Antibody Fv against a Rap1a immunity protein domain: swaps at the interface

The chemical problem at this site is variety in a small space. The target, a Rap1a immunity protein domain-containing protein from Marichromatium, presents acidic side chains, a short greasy loop and several basic residues side by side. A binder has to answer each charge with its opposite and still bury the nonpolar surface between them. Each effect below is read from how a structure prediction model scores the interface, so structures and outcomes alike are computed, not measured.

The binder is an antibody Fv; HC is its heavy chain and LC its light chain. Residues are numbered sequentially along each chain, not by an antibody scheme.

Target sequence: MRSTPSLRQRLLTACLLPLLAAPALALERQDFDYETTRNLYNICSVPSGDAHAMTAALACRAFIEATMQYHDAVSAHEALEPLVCHPPKATLADAQAAFLDWAGKHADEGSLMDEVPVKGVVRALAERYPCR

Starting binder: VH: QVQLQQSDAELVKPGASVKISCKASGYTFNFQAIHWVKQKPEQGLEWIGYIFPDFGITKYNEKFKGKATLTADKSSSTAYMQLNSLTSEDSAVYFCKMGIKGYWGQGTTLTVSS VL: DIVMTQSQKFMSTSLGNRVSVTCKASQNVGNSVAWFQQKPGQSPKTLIYSASSRASGVPDRFTGSGSGTDFTLTINNVQSEDLAEYFCQQSNDGPHTFGGGTKLEIK

A model of the two together, with the target as the first chain:
């Protein structure tokens, strides 16, 4: 049974744990294979000051836009129940923000973050823009 | 070609719970909503809710929140509806339906009798 | 809740005739309306989805029309097997409400 450390140790451990657990901040070439929702999260999380910021921003926006265009087209053409009911005024930037918020909340959930990234985008947007 | 096979009729006492199943065959289960519908004898149809099995996302008619719980098992292509705290008002035929295009199960008759 | 009204509970017709079953929504539901046929002791069968799209295997004598609030199922050349009850349903807003049904009798 692990003993609980002192308050100072807990604070120091907590600080070190975030530093050690944040390897997902590094953008990797494999992220652009789009195999998992975590790959897309890494791409969409690149800060605006990063050397790769323009490439990552374009990749993120293109992926989210394509996902939503396909969702909307298939729902309309194949008469499938839509999962996302996007309001007319919502923008691609709003969709990206919804994905980042959702993925941030679920960052430690491998069962969600290991899914293909179109599922992550749909889950995020379905939470933000549910159908009535 | 698509077929929805529901579980057999149930005769249960008030206060019990029941779990009705709906097994899909002949088509893709994962990308369609599975709807549940209630029909009392000689009466119309009431929409209970739906589930998207691949996502586990549900939507309920407010009237049935707390009464019905919708789940799915993707590996067996089966959707489930659990009905709790049964009363005589829950006696009905219950249908599952796949998608907007609407392939219907054969129905499951539930009789709640003291 | 959106109310779907089928004003005729019963309709009677003769073989070969044309009959129209109407359904009115209390609010605009776009084209998110389906029509179902139910024979005694059977499950419903989908005839029309998305207001006017015919389901697979449904004869072309069944047509759906309308949008917004007013919807019509038209049965041309009525056959003896069309003796059934017909329901509309909207799926634009939850709860996805049904009409009260229209029973078609054949003289």
């Amino acid at each position: 049974m692990r003993s609980t450390p002192s308050l100072r140790q807990r604070l120091l451990t907590a600080c070190l744990l975030p530093l050690l657990a944040a390897p997902a901040l590094a953008l990797e070439r494999q992220d652009f294979d789009y195999e998992t929702t975590r790959n897309l999260y890494n791409i969409c999380s690149v800060p605006s000051g990063d050397a790769h910021a323009m490439t990552a921003a374009l990749a993120c926006r293109a992926f989210i836009e394509a996902t939503m265009q396909y969702h909307d087209a298939v729902s309309a053409h194949e008469a499938l129940e839509p999962l996302v009911c996007h309001p007319p005024k919502a923008t691609l930037a709003d969709a990206q923000a919804a994905f980042l918020d959702w993925a941030g909340k679920h960052a430690d959930e491998g069962s969600l973050m290991d899914e293909v990234p179109v599922k992550g985008v749909v889950r995020a947007l379905a939470e933000r823009y549910p159908c009535r | 070609q698509v077929q929805l096979q529901q579980s057999d009729a149930e005769l249960v006492k008030p206060g019990a719970s029941v779990k009705i199943s709906c097994k899909a065959s002949g088509y893709t289960f994962n990308f369609q909503a599975i709807h549940w519908v209630k029909q009392k004898p000689e009466q119309g149809l009431e929409w209970i809710g739906y589930i998207f099995p691949d996502f586990g996302i549900t939507k309920y008619n407010e009237k049935f929140k707390g009464k019905a719980t919708l789940t799915a098992d993707k590996s067996s292509s089966t959707a489930y509806m659990q009905l709790n705290s049964l009363t005589s008002e829950d006696s009905a035929v219950y249908f599952c339906k796949m998608g907007i295009k609407g392939y219907w199960g054969q129905g499951t008759t539930l009789t709640v009798s003291s | 809740d959106i109310v779907m009204t089928q004003s005729q509970k019963f309709m009677s017709t003769s073989l070969g005739n044309r009959v129209s079953v109407t359904c009115k929504a209390s609010q605009n539901v776009g084209n998110s309306v389906a029509w179902f046929q139910q024979k005694p002791g059977q499950s419903p069968k989908t005839l029309i989805y998305s207001a006017s799209s015919r389901a697979s295997g449904v004869p072309d004598r069944f047509t759906g029309s309308g949008s917004g609030t007013d919807f019509t199922l038209t049965i041309n050349n009525v056959q003896s097997e069309d003796l059934a009850e017909y329901f509309c349903q909207q799926s634009n807003d939850g709860p996805h409400t049904f009409g009260g049904g229209t029973k078609l009798e054949i003289k």

In the starting model, HC A33, H35, Y50 and F52 gather around target E81, and F52 also reaches target L83. HC D54 pairs with target K119, HC F55 lies across target L83, K119, V122 and R123, and HC K101 pairs with target E78. On the other side, LC D93 pairs with target R132. This design is the first reference; each step tries its swaps on the reference of the moment.

1. The swaps are HC I57P, in CDR-H2, and LC N92L, in CDR-L3. I57 lightly touches target L83 and A126, and N92 does the same to target R132. Entry — I57P with N92L, binder against the target: a large predicted regression from the reference. The model settles on no trustworthy placement for either new side chain, so there are no contacts to compare. Proline restricts the backbone, which may disturb CDR-H2, but the pair is not separated. The reference stays.

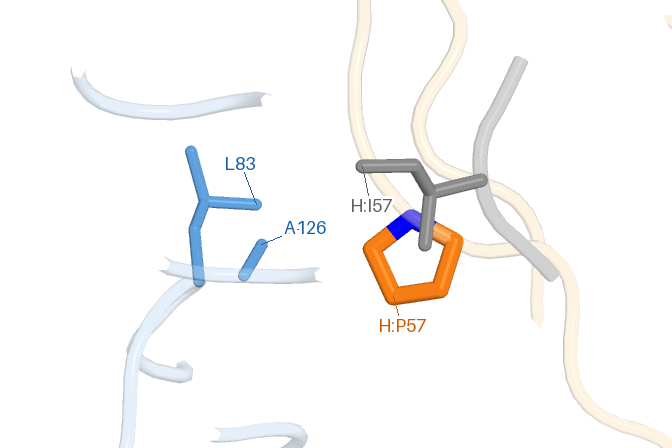
Close-up of HC I57P with target L83 and A126, the old side chain in gray, the new one in orange and the target's residues in blue. These views use one predicted model apiece and draw its polar contacts as dashes; a bond that most other predictions lack is treated as absent in the text.

2. Both swaps are in CDR-H2: HC Y50N and HC K59F. Y50 packs against target E81, while the K59 side chain hydrogen-bonds to the backbone of target C131 and R132 and lies against R132. The Y50N and K59F variant binds the target about equally well, probably. N50 has no lasting contact, and F59 only grazes target P130 and C131. HC A33 also loses its packing on E81, while HC H35 gains some. The contacts don't explain why these losses cost so little in the prediction. The reference stays.

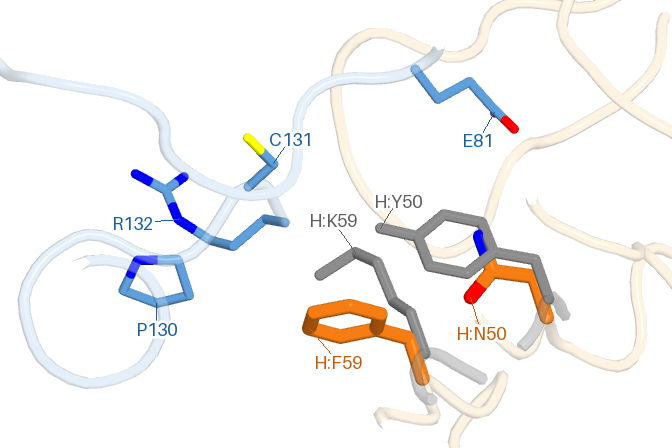
Close-up of HC K59F and Y50N, with target E81, P130, C131 and R132.

3. The swaps are HC F52W, in CDR-H2, and LC Y49R, a framework position. F52 packs on target E81 and L83, and Y49 rests on target A79. Versus the reference, F52W with Y49R is predicted to bind far worse. Neither new side chain gets a reliable position. Tryptophan is bulkier than phenylalanine and may not fit here, but arginine's charge beside a small alanine is an equally open suspect. The reference stays.

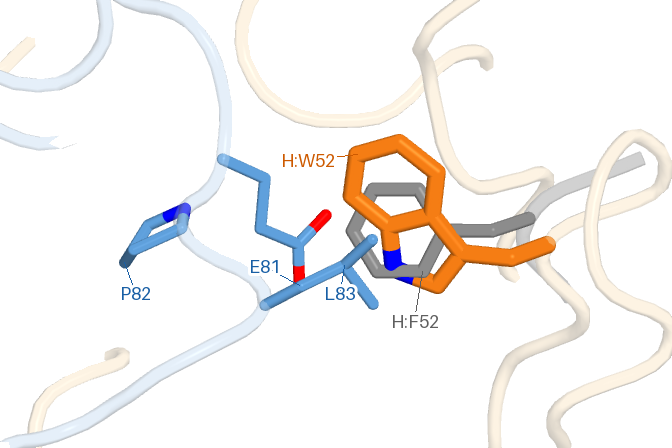
Close-up of HC F52W, with target E81, P82 and L83.

4. The swaps are HC I100L, in CDR-H3, and LC H96R, in CDR-L3. I100 packs on target A79, L80 and E81; H96 just grazes E81. Next to the reference, the I100L and H96R variant is predicted to bind the target better. L100 keeps all three packing contacts and adds a backbone-to-backbone hydrogen bond with A79, while R96 forms a salt bridge with E81. Placing a positive charge against the glutamate probably helps, though the leucine may share the credit. This design becomes the reference.

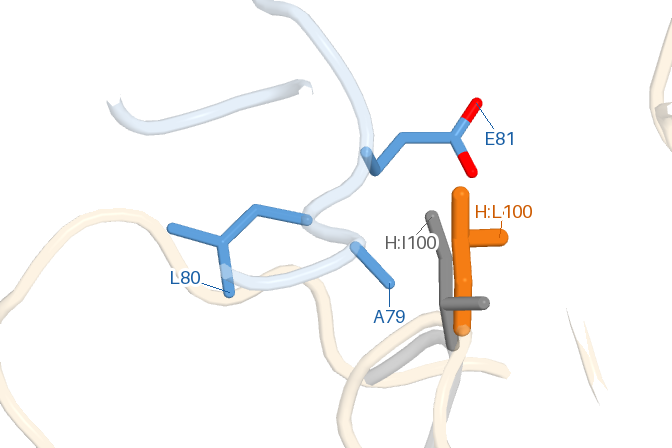
Close-up of HC I100L, with target A79, L80 and E81.

5. The swaps are HC F52Y and LC G94S, in CDR-L3. F52 packs on target E81 and L83, and G94 makes slight contact with target R132. With F52Y and G94S in place, the binder appears to match the reference, by prediction. Y52 holds the same packing and S94 the same light touch. Nearby, HC I57 now packs on L83 and the LC R96 side chain hydrogen-bonds to the backbone of R132, but HC H35 loses its hydrogen bond to E81. Tyrosine keeps the aromatic ring, which probably explains the small effect at 52. The reference stays.

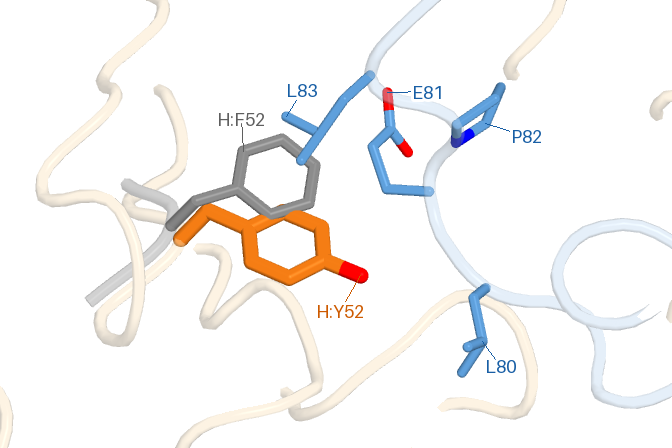
Close-up of HC F52Y, with target L80, E81, P82 and L83.

6. Both swaps are in CDR-H1: HC F29Y and HC A33N. F29 has no lasting contact with the target, and A33 packs on target E81. F29Y with A33N makes predicted binding weaker. The new side chains do find partners: Y29 packs on target E78, and N33 hydrogen-bonds to E81. HC Y50, however, loses its packing on E81. Asparagine is larger than alanine and may crowd this spot, but neither swap is tested alone. The reference stays.

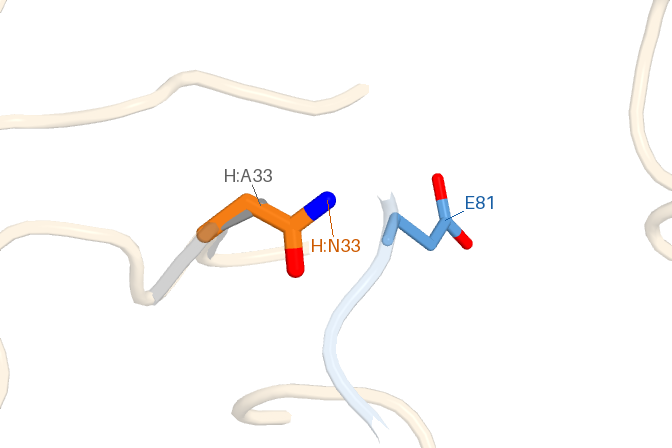
Close-up of HC A33N, with target E81.

7. CDR-H1 again, with HC N30F and HC H35K. N30 has no lasting contact, while H35 hydrogen-bonds to target E81. Entry — N30F with H35K, binder against the target: a large predicted regression from the reference. F30 still finds no partner. K35 packs on E81 and forms a salt bridge with it, which on paper looks like a gain, yet HC L100 loses its packing on E81 and HC K101 its packing on target A79. Lysine is longer than histidine and may push its neighbors aside; the new salt bridge evidently doesn't make up for whatever goes wrong. The reference stays.

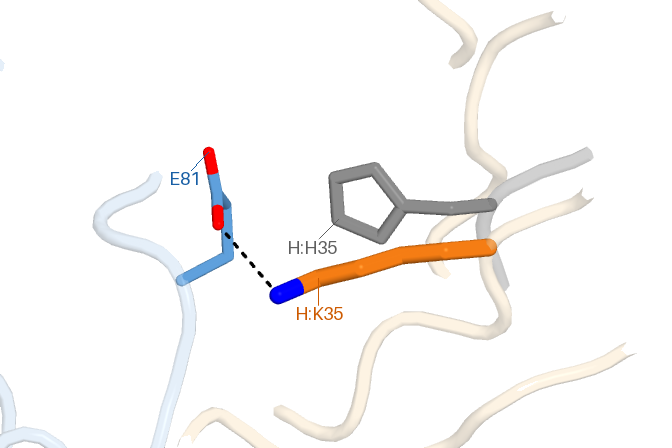
Close-up of HC H35K, with target E81.

8. The swaps are HC F29Y, this time without a change at A33, and LC N92Y. Neither F29 nor N92 has a lasting contact with the target. The F29Y and N92Y variant binds the target better, probably. Y29 packs on target V74, while Y92 still has no steady partner. HC K74, a framework residue, gains a salt bridge with target E115 despite sitting near the like-charged target R123, and the LC R96 side chain hydrogen-bonds to the backbone of target R132. HC H35 loses its hydrogen bond to E81. The new aromatic packing on V74 is a plausible contributor, not an isolated cause. This design becomes the reference.

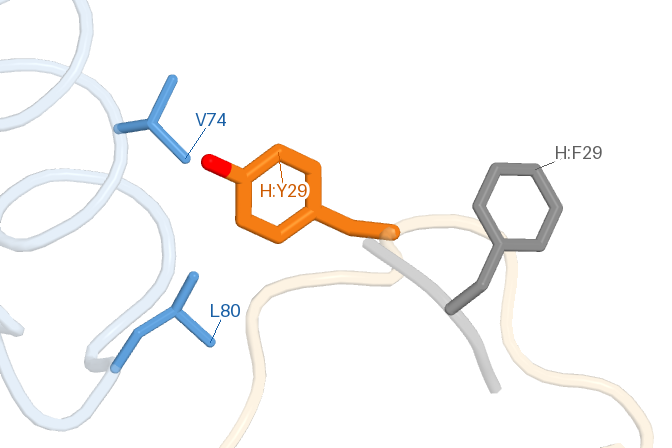
Close-up of HC F29Y, the old binder laid onto the new pose, with target V74 and L80.

9. The swaps are HC Y29W and HC D54L, in CDR-H2. Y29 packs on target V74; D54 forms a salt bridge with target K119 and a hydrogen bond to it through its own backbone. Versus the reference, Y29W with D54L is predicted to bind far worse. W29 has no lasting contact. L54 keeps the backbone hydrogen bond and packs on K119, but HC F31 loses K119 and target L83, and HC K74 loses its salt bridge with target E115. HC I57 gains packing on L83. Leucine has no charge to offer the lysine, a likely part of the loss. The reference stays.

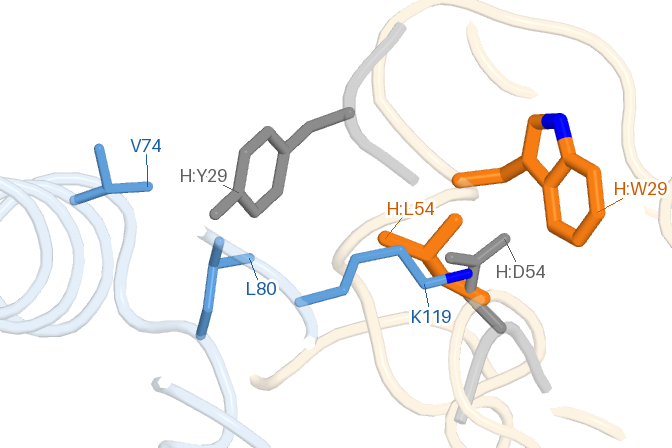
Close-up of HC D54L and Y29W, with target V74, L80 and K119.

10. The same two positions change again, with HC Y29F and HC D54F. As before, Y29 packs on target V74, and D54 holds target K119 by salt bridge and backbone hydrogen bond. Next to the reference, the Y29F and D54F variant is predicted to bind the target far worse. The model gives no dependable position for either phenylalanine. Like leucine, phenylalanine cannot pair with the lysine's charge, and this may matter more than position 29, where phenylalanine was present in earlier references. The reference stays.

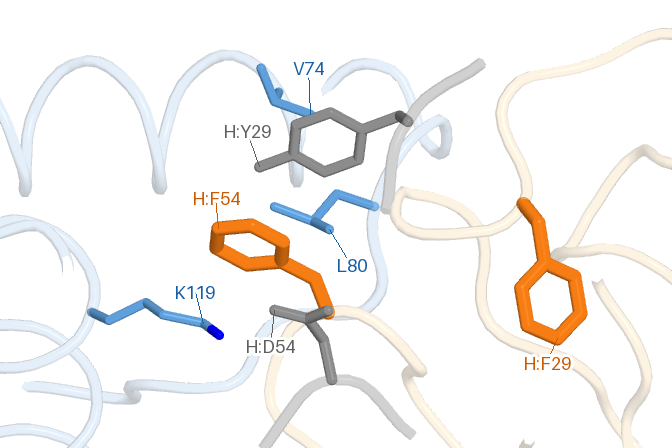
Close-up of HC D54F and Y29F, with target V74, L80 and K119.

11. The swaps are HC N30I and LC G94S. N30 has no lasting contact; G94 shares a backbone-to-backbone hydrogen bond with target R132. With N30I and G94S in place, the binder appears to outbind the reference, by prediction. I30 lightly touches target V118 and K119, and S94 keeps only a light touch on R132. HC F31 now packs on target Y70, H71 and V122, though it leaves K119; HC Q32 loses its packing on target L80, and HC L100 its packing on target E81. A nonpolar side chain near V118 probably suits the spot better than asparagine, but the pair is not separated. This design becomes the reference.

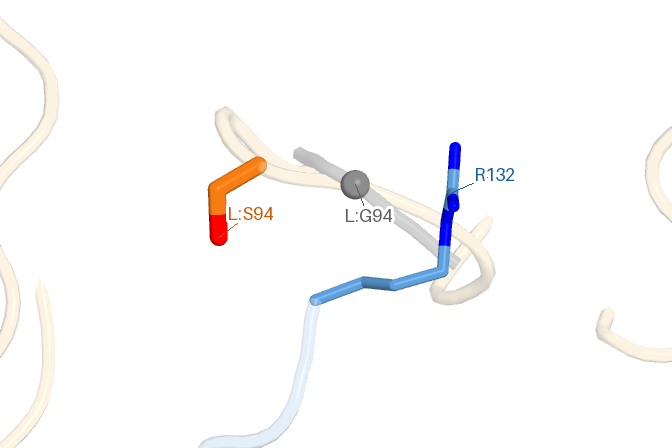
Close-up of LC G94S, with target R132.

12. The swaps are HC F55W, in CDR-H2, and HC K101R, in CDR-H3. F55 packs on target L83, K119, V122 and R123 and hydrogen-bonds to R123 through its backbone; K101 packs on target E78 and A79 and forms a salt bridge with E78. F55W with K101R makes predicted binding weaker. W55 keeps every contact, and R101 keeps its own while its side chain adds a hydrogen bond to the backbone of target H77. The only listed loss is HC F31's packing on V122. These contacts don't account for the drop; the larger side chains may strain a fit that is already close. The reference stays.

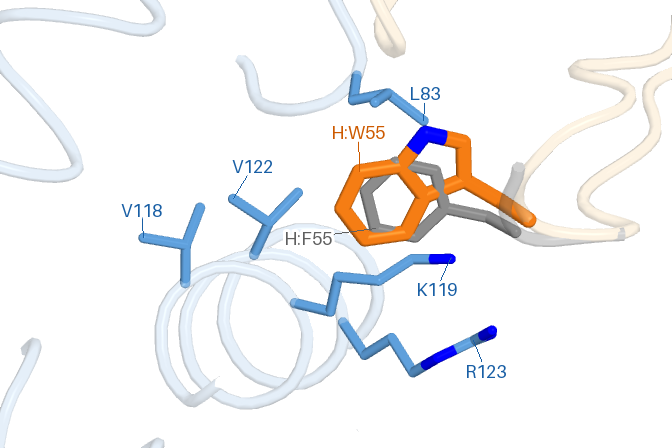
Close-up of HC F55W, with target L83, V118, K119, V122 and R123.

13. The swaps are HC Q32V, in CDR-H1, and HC F52Y. Q32 lightly touches target L80, and F52 packs on target E81 and L83. Entry — Q32V with F52Y, binder against the target: no predicted change from the reference. V32 packs on L80, and the Y52 side chain hydrogen-bonds to the backbone of E81 and target P82 while still packing on L83. HC F31 gains target V74 and HC L100 gains E81, but HC A33 and Y50 lose their packing on E81. Gains and losses may simply offset. The reference stays.

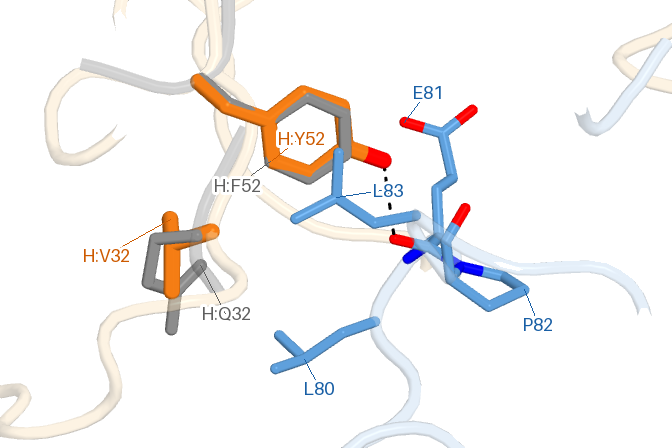
Close-up of HC F52Y and Q32V, with target L80, E81, P82 and L83.

14. The swaps are HC F52Y and LC N31S, in CDR-L1. F52 packs on target E81 and L83; N31 has no lasting contact. The F52Y and N31S variant binds the target about equally well, probably. Y52 keeps the packing, and its side chain hydrogen-bonds to the backbone of E81 and target P82. S31 still touches nothing steadily, and HC H35 loses its hydrogen bond to E81. The added polar contacts may be offset by that loss. The reference stays.

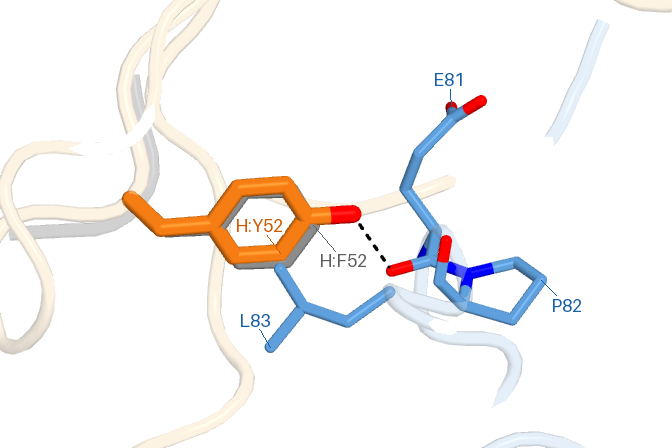
Close-up of HC F52Y, with target E81, P82 and L83.

The best design is therefore the one from step 11. It carries HC F29Y, N30I and I100L with LC N92Y, G94S and H96R, and is predicted to bind far better than the starting binder.

Best design: VH: QVQLQQSDAELVKPGASVKISCKASGYTYIFQAIHWVKQKPEQGLEWIGYIFPDFGITKYNEKFKGKATLTADKSSSTAYMQLNSLTSEDSAVYFCKMGLKGYWGQGTTLTVSS VL: DIVMTQSQKFMSTSLGNRVSVTCKASQNVGNSVAWFQQKPGQSPKTLIYSASSRASGVPDRFTGSGSGTDFTLTINNVQSEDLAEYFCQQSYDSPRTFGGGTKLEIK

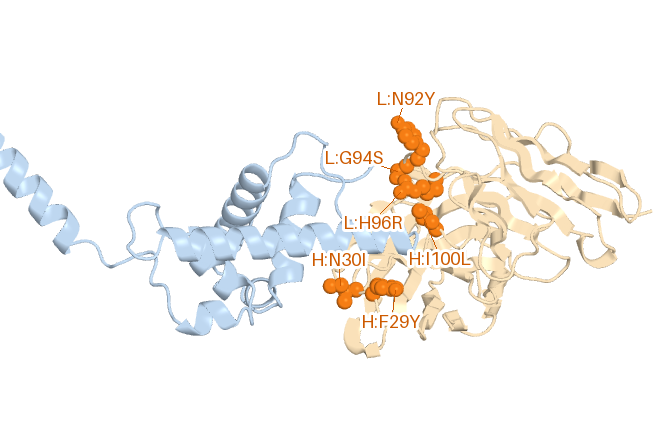
The whole final complex, target in pale blue and binder in pale orange, with the side chains that differ from the start as orange spheres.

What this target wants from a binder, as far as the predictions show, is matched charge around a nonpolar core. Target E81 is the hub. The predictions favor arginine at LC 96 to pair with it, with small alanine at HC 33 and histidine at HC 35. H35's own hydrogen bond seems dispensable, since it disappears in variants that hold level or improve. At HC 52 an aromatic ring of moderate size suits E81 and L83: phenylalanine and tyrosine come out level in three pairings, while tryptophan appears only in a much weaker pair.

Around target K119, the predictions favor keeping aspartate at HC 54. Leucine and phenylalanine both accompany large losses, although position 29 changes each time. HC F55 covers the neighboring nonpolar and basic surface, and tryptophan there brings no visible gain. Tyrosine at HC 29 and isoleucine at HC 30 accompany improvements, with HC F31 packing between the target's helices. Leucine at HC 100 suits the A79 and L80 loop, and lysine at HC 101 already answers E78. At target R132, LC D93 supplies the opposite charge, with tyrosine at LC 92 beside it in the best design.

The predictions advise against proline at HC 57, lysine at HC 35 and extra bulk at HC 52, though each was tried only with a partner swap. They also warn against counting contacts: a new salt bridge can come with a much weaker design, and the contacts of HC Y50 and K59 can go at little predicted cost.